Client: Which surface does my nanobody cover on its target, a bacterial DUF695 domain-containing protein?

The target sequence is: MSEKWNTLTSDNWTFCQYKSLKLKAFISLGGTPDQDIVYYVTCTDLEDKKDFFQTEYPELLHALEDINKRYGHWPLADLRAPDEEDAGCGSCSAH

The starting nanobody is: QVQLQESGGGLVQAGGSLRVSCAASGRTSNIILTAWFRQAPGKEREFLAAMTLGDNTFYGDSVRGRFTISRDYAKNSVDLQLDGLRPEDTAVYYCAASEAYRLSFSPKYFDYWGQGTQVTVSS

Consultant: It covers a patch of strands and loops. Numbering each chain sequentially, CDR3 lies against target T14, F26, L29 and L79 and reaches the acidic D48 and D51, with CDR1 and CDR2 alongside. All structures and binding effects here come from computation rather than measurement. Each candidate is compared with the parent sequence, the best design so far.

Client: Does S29T+L53I leave binding intact?

Consultant: No, it is predicted to impair binding severely. Binder S29 in CDR1 rests against target Q35, and L53 in CDR2 against target I37. Both replacements branch near the backbone, which may fit poorly, but no reliable pose emerges to show it.

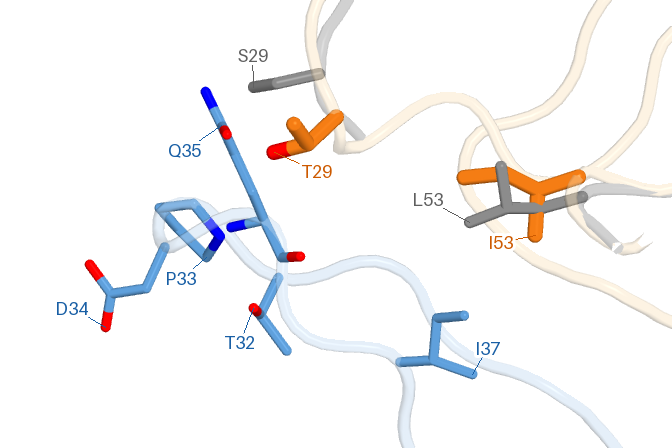
S29T+L53I is overlaid on the parent pose near target Q35 and I37, with old side chains gray, new ones orange and target residues blue. These views use one predicted model apiece and draw its polar contacts as dashes; the text follows the consensus of the predictions, so the two can differ.

Client: Does N30R+L103M+F105L render the binder less effective?

Consultant: Yes, far less effective in the prediction, with no dependable pose. Binder N30 only grazes the target and F105 has no lasting contact, whereas L103 in CDR3 nestles against target T14, F26 and L79. Disturbing that largely hydrophobic fit is one possible cause.

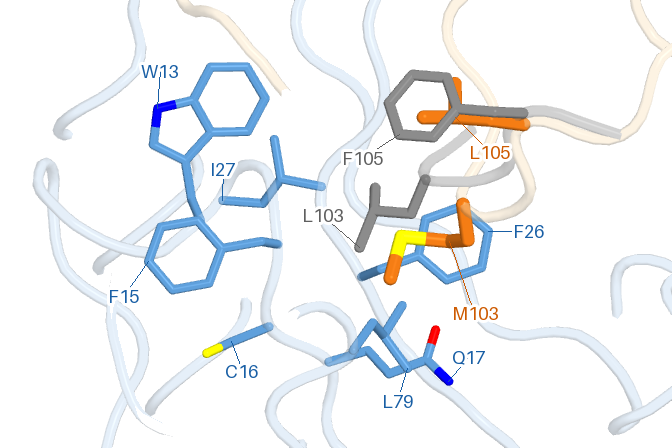
L103M+F105L is overlaid on the parent pose near target F26 and L79.

Client: Assess whether N30E+Y59R damages binding.

Consultant: It does; predicted binding suffers badly and the placement becomes uncertain. Both replacements add charge, but N30 merely brushes target G31, T32 and P33, and Y59 in CDR2 has no stable contact, so the contacts don't explain the loss.

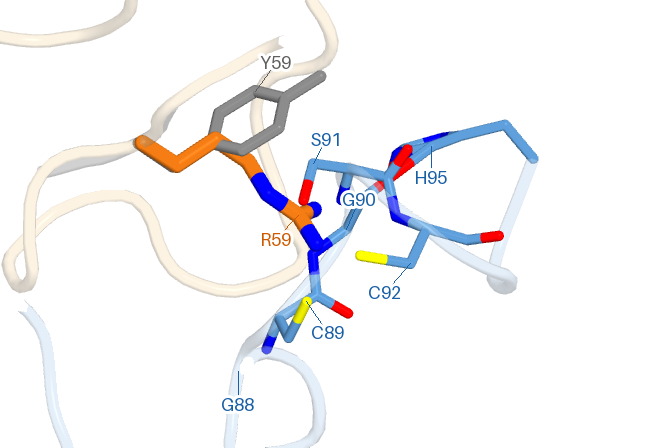
Y59R is overlaid on the parent pose near target C89 and C92.

Client: Does I32V+G54R+F58V leave binding intact?

Consultant: Yes, and it improves predicted binding, so this becomes the parent sequence. The pose shifts. Binder R54 gains a hydrogen bond to the target S10 backbone, which glycine has no side chain to make. Position 58 moves from target T14 to the hydrophobic F15 and L79, while position 32 lets go of L29 and G30. Binder L53 trades target I37 for W13 and T14, and R102 loses its salt bridge to D48. No single replacement can take the credit.

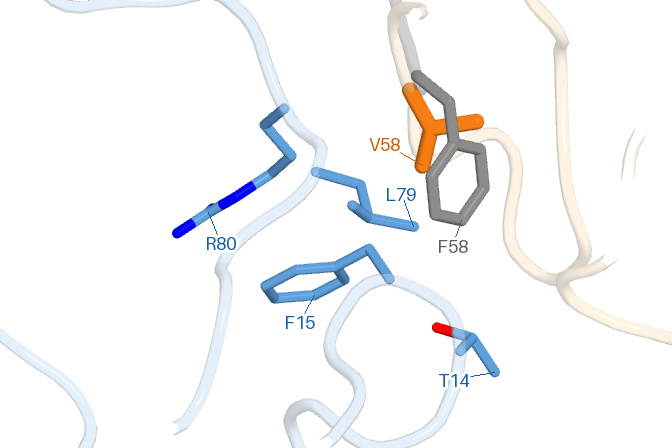
F58V appears near target T14, F15 and L79, with the old binder overlaid on the new pose.

Client: Does Y101F+L103G make the binder less effective?

Consultant: Yes, much less by prediction, and no trustworthy pose remains. Binder Y101 in CDR3 lies against target W13, T14 and L29 and hydrogen-bonds to the T14 backbone. Phenylalanine lacks the hydroxyl for that bond, and glycine removes the leucine touching target F15, F26 and L79.

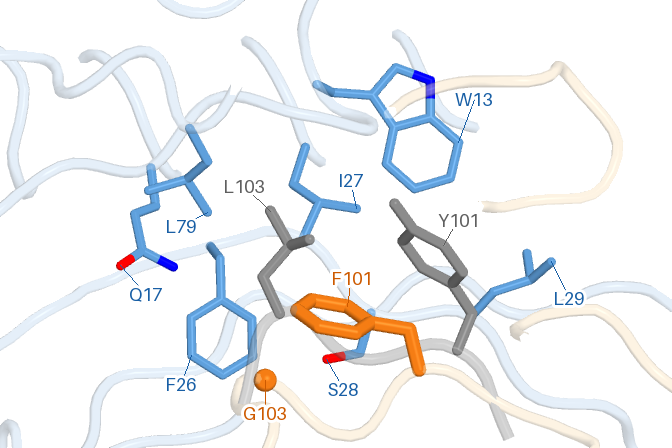
Y101F+L103G is overlaid on the parent pose near target W13, F26 and L29.

Client: Assess whether R54Y+Y59T+S106P damages binding.

Consultant: It does; modelled binding falls sharply, without a clear pose. The arginine bonding to target S10 goes, as does the Y59 ring that now lies against target R80 and A81. Proline may also constrain CDR3 beside target D48.

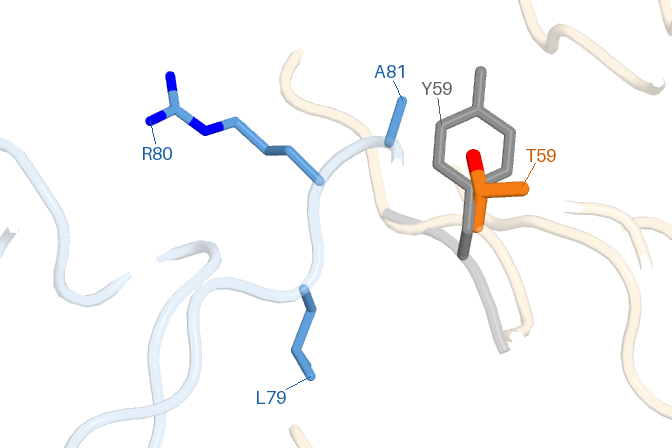
Y59T is overlaid on the parent pose near target L79, R80 and A81.

Client: Does L103V+S106N leave binding intact?

Consultant: No, a large loss is predicted, with no settled pose. Valine is hydrophobic but shorter than leucine, so it may not span target F15, F26 and L79. S106 only skims target D48, though its replacement could contribute.

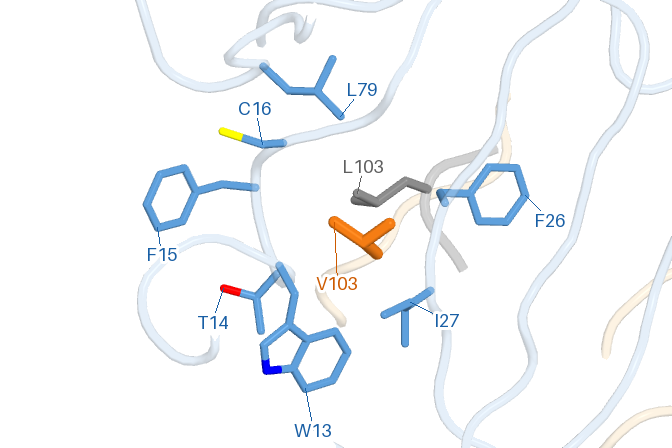
L103V is shown near target F15, F26 and L79.

Client: Does R54H+Y101W+L103Y render the binder less effective?

Consultant: Yes, predicted binding is far weaker and the pose unreliable. Histidine may not reach target S10 as arginine does, and larger rings at binder 101 and 103 could crowd the surface around target T14 and F26.

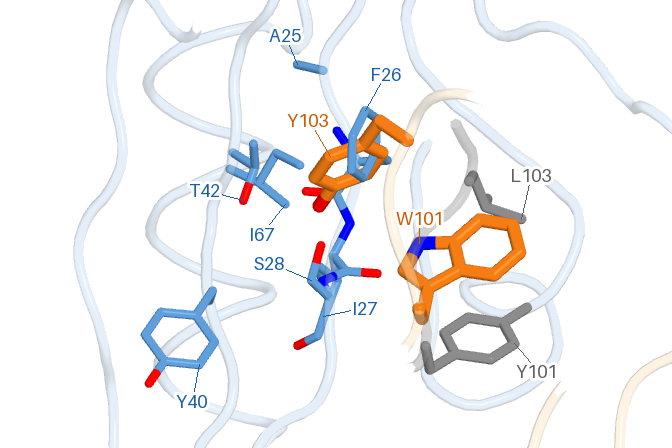
Y101W+L103Y is overlaid on the parent pose near target F26, S28 and Y40.

Client: Assess whether L53A+L103I+K108R damages binding.

Consultant: It does, heavily, in a prediction that finds no convincing pose. Alanine offers less surface to target W13, isoleucine reshapes the side chain against F26, and arginine alters the group bonding to the D48 backbone. Keeping the same general chemistry is apparently not enough.

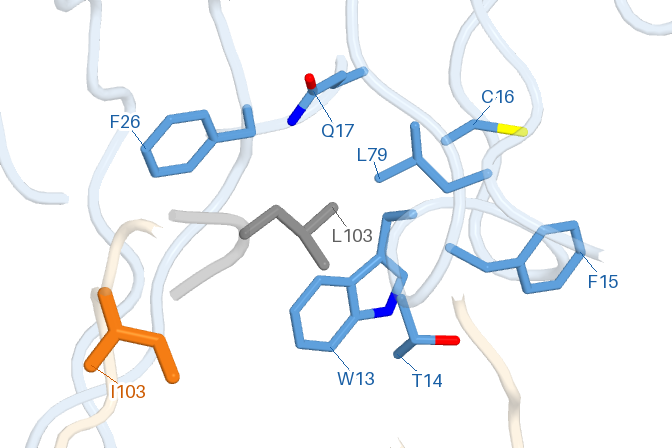
L103I is overlaid on the parent pose near target F15, F26 and L79.

Client: Does L103A+Y109L leave binding intact?

Consultant: No, it is expected to impair binding greatly, and the pose is unresolved. Alanine probably leaves a gap beside target F26 and L79, while CDR3 also gives up the Y109 ring resting on target D48.

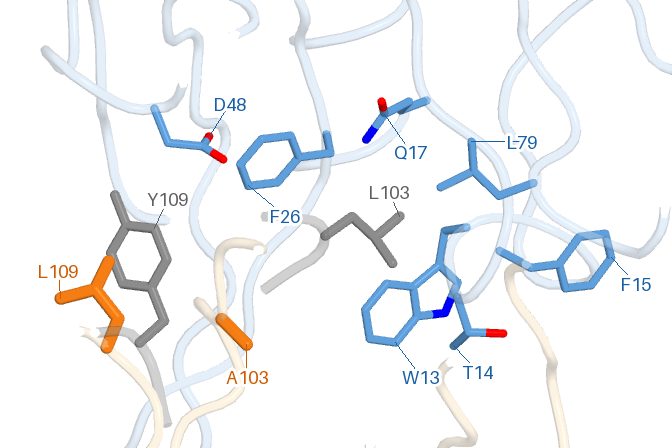
L103A+Y109L is overlaid on the parent pose near target F26, D48 and L79.

Client: Does S29F+V58I make the binder less effective?

Consultant: No, more effective by prediction, and it becomes the parent sequence. Binder 29 has no persistent contact before or after. I58 keeps hydrophobic contact with target L79 but not F15, and binder S106 gains a hydrogen bond to target D48. That bond may help, though neither replacement obviously explains it.

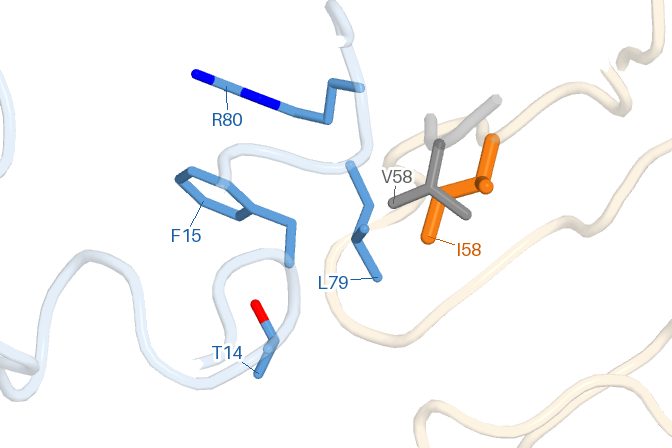
V58I is shown near target F15 and L79.

Client: Assess whether Y101I+Y109N damages binding.

Consultant: It does; computed binding suffers greatly, with no credible pose. Isoleucine cannot supply Y101's flat ring against target W13 and L29 or its hydroxyl bond to T14. Asparagine also removes the ring lying on target D48.

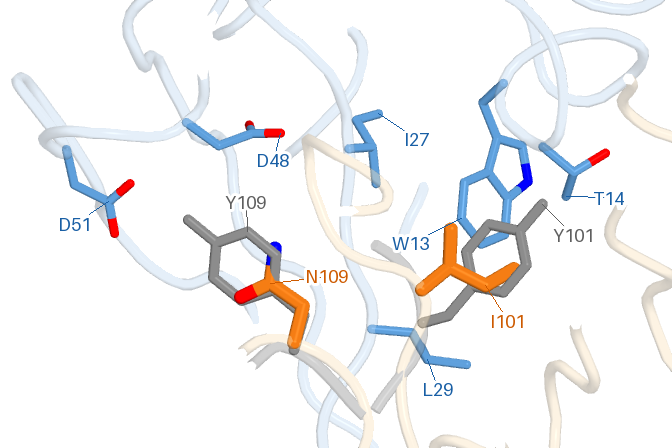
Y101I+Y109N is overlaid on the parent pose near target W13, L29 and D48.

Client: Does L53M+Y101E leave binding intact?

Consultant: No, predicted binding drops steeply and the placement is doubtful. Both original residues touch target W13 and T14. Glutamate brings charge to a largely nonpolar spot, which is probably costly, and the more flexible methionine may add to the loss.

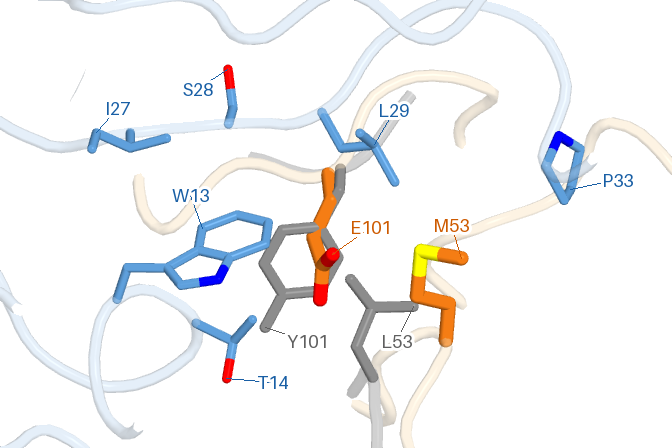
L53M+Y101E is shown near target W13, T14 and L29.

Client: Does L53I+K108G render the binder less effective?

Consultant: Yes, much less in the prediction, which yields no firm pose. Isoleucine changes the shape presented to target W13 and T14. Glycine removes the lysine that bonds to the target D48 backbone, along with a positive charge suited to that acidic loop.

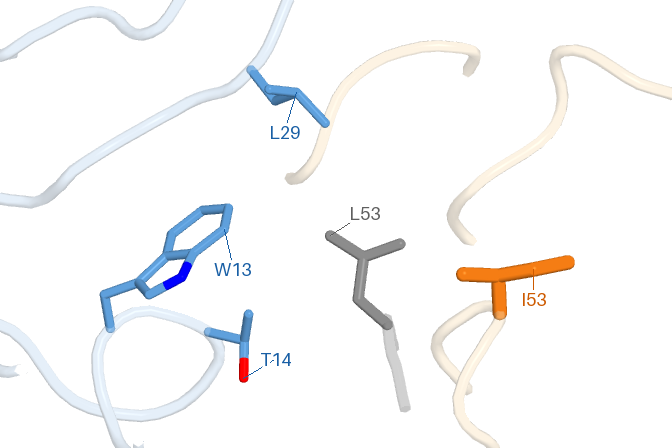
L53I is overlaid on the parent pose near target W13 and T14.

Client: Assess whether R102G+L103Y damages binding.

Consultant: It does; predicted binding suffers severely, leaving no dependable pose. Binder R102 lies against target F26 and forms a salt bridge with D51, and glycine can replace neither interaction. Tyrosine may also be too bulky for leucine's place.

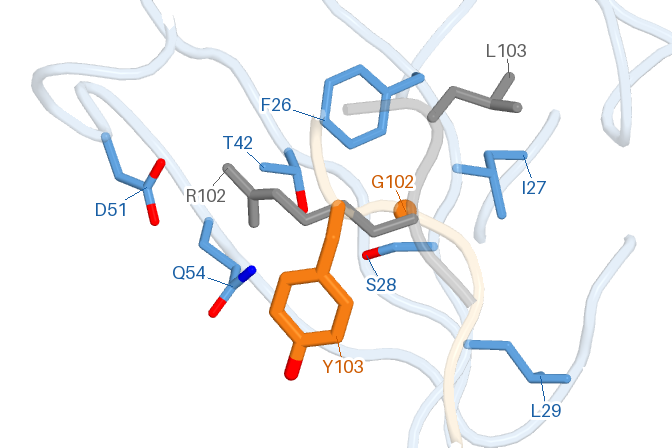
R102G+L103Y is overlaid on the parent pose near target F26 and D51.

Client: Does Y101L+L103Q leave binding intact?

Consultant: No, modelled binding is far worse and the pose uncertain. Leucine lacks the ring and hydroxyl that meet target W13 and T14, and glutamine brings a polar amide to the hydrophobic F15, F26 and L79.

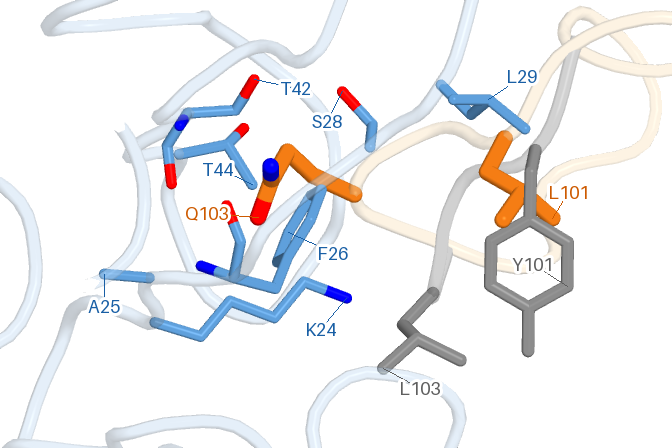
Y101L+L103Q is overlaid on the parent pose near target F26, S28 and L29.

Client: Does N30G+A100F make the binder less effective?

Consultant: No, it is predicted to be more effective and becomes the parent sequence. Binder A100 in CDR3 hardly reaches target L29, whereas F100 spreads over S28, L29, G30 and Y40. The binder Y101 backbone also gains a hydrogen bond to target S28. The ring plausibly fills unused surface, although N30G, without lasting contact before or after, could help indirectly.

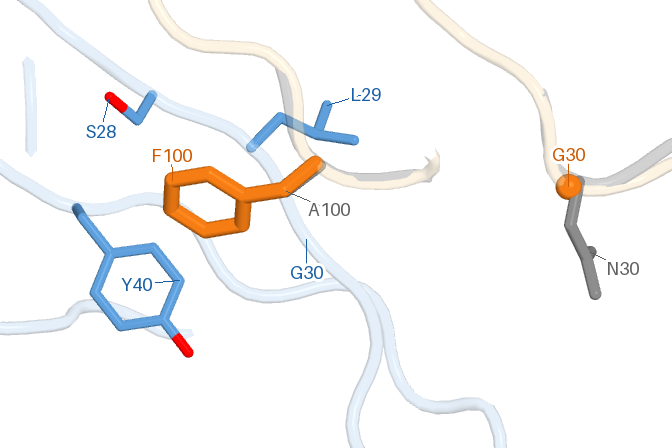
N30G+A100F is shown near target S28, L29, G30 and Y40.

Client: Assess whether I58F+Y101F damages binding.

Consultant: It does; the predicted loss is large, with no reliable pose. Binder 58 returns to its starting ring, which may suit target L79 less well in this arrangement, and binder 101 loses the hydroxyl that bonds to target T14.

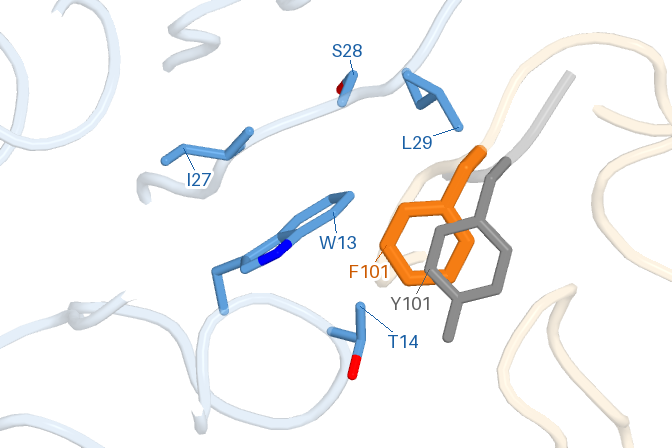
Y101F is shown near target W13, T14 and L29.

Client: Does Y101F+S104I leave binding intact?

Consultant: No, it strongly impairs predicted binding, though a pose persists. F101 still touches target W13, T14 and L29 and keeps its backbone bond to L29, but loses the bonds to T14 and S28. At binder 104, isoleucine trades serine's hydrogen bonds to target K24 and D48 for contact with F26 and D48. Binder R102 also loses its hold on target F26 and D51. Nonpolar contact apparently fails to make up for these polar interactions.

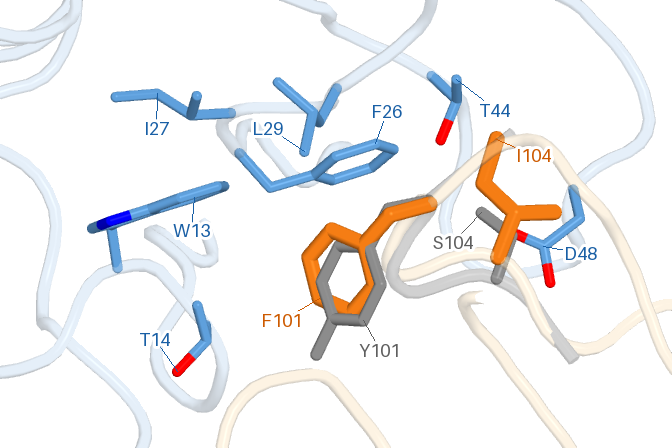
Y101F+S104I is shown near target W13, T14, F26 and D48.

Client: Which design comes out best?

Consultant: The one carrying S29F+N30G+I32V+G54R+F58I+A100F, with a confidently modelled interface and far better predicted binding than the start.

Its sequence is: QVQLQESGGGLVQAGGSLRVSCAASGRTFGIVLTAWFRQAPGKEREFLAAMTLRDNTIYGDSVRGRFTISRDYAKNSVDLQLDGLRPEDTAVYYCAASEFYRLSFSPKYFDYWGQGTQVTVSS

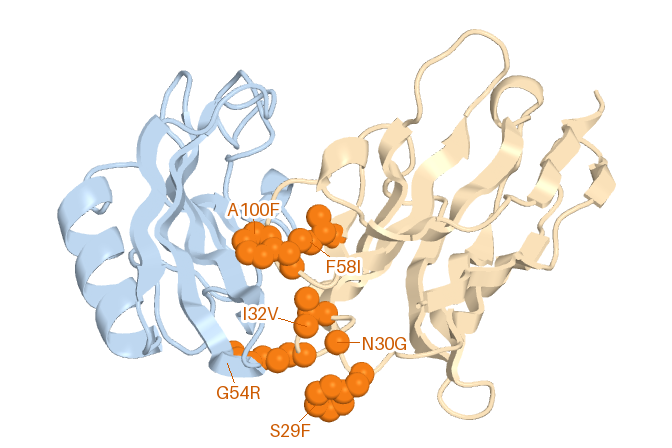
The whole final complex shows the target in pale blue, the binder in pale orange and side chains differing from the start as orange spheres.

Client: What does this target want from a binder?

Consultant: The predictions favor a closely fitted CDR3: an aromatic ring at 100 over target L29 and Y40, tyrosine at 101 bonding to the T14 backbone, and leucine at 103 against F15, F26 and L79. Toward the target's acidic loop, they favor R102 pairing with D51, and S104, S106, K108 and Y109 hydrogen-bonding to D48. In CDR2, they favor L53 against target W13, R54 reaching S10, and a branched aliphatic side chain at 58 against L79.

They argue against stripping polar groups from CDR3 or replacing binder L53, Y101 or L103, even conservatively. Every candidate altering one of those three fares far worse, but each carries other replacements too, so the individual preferences remain inferences.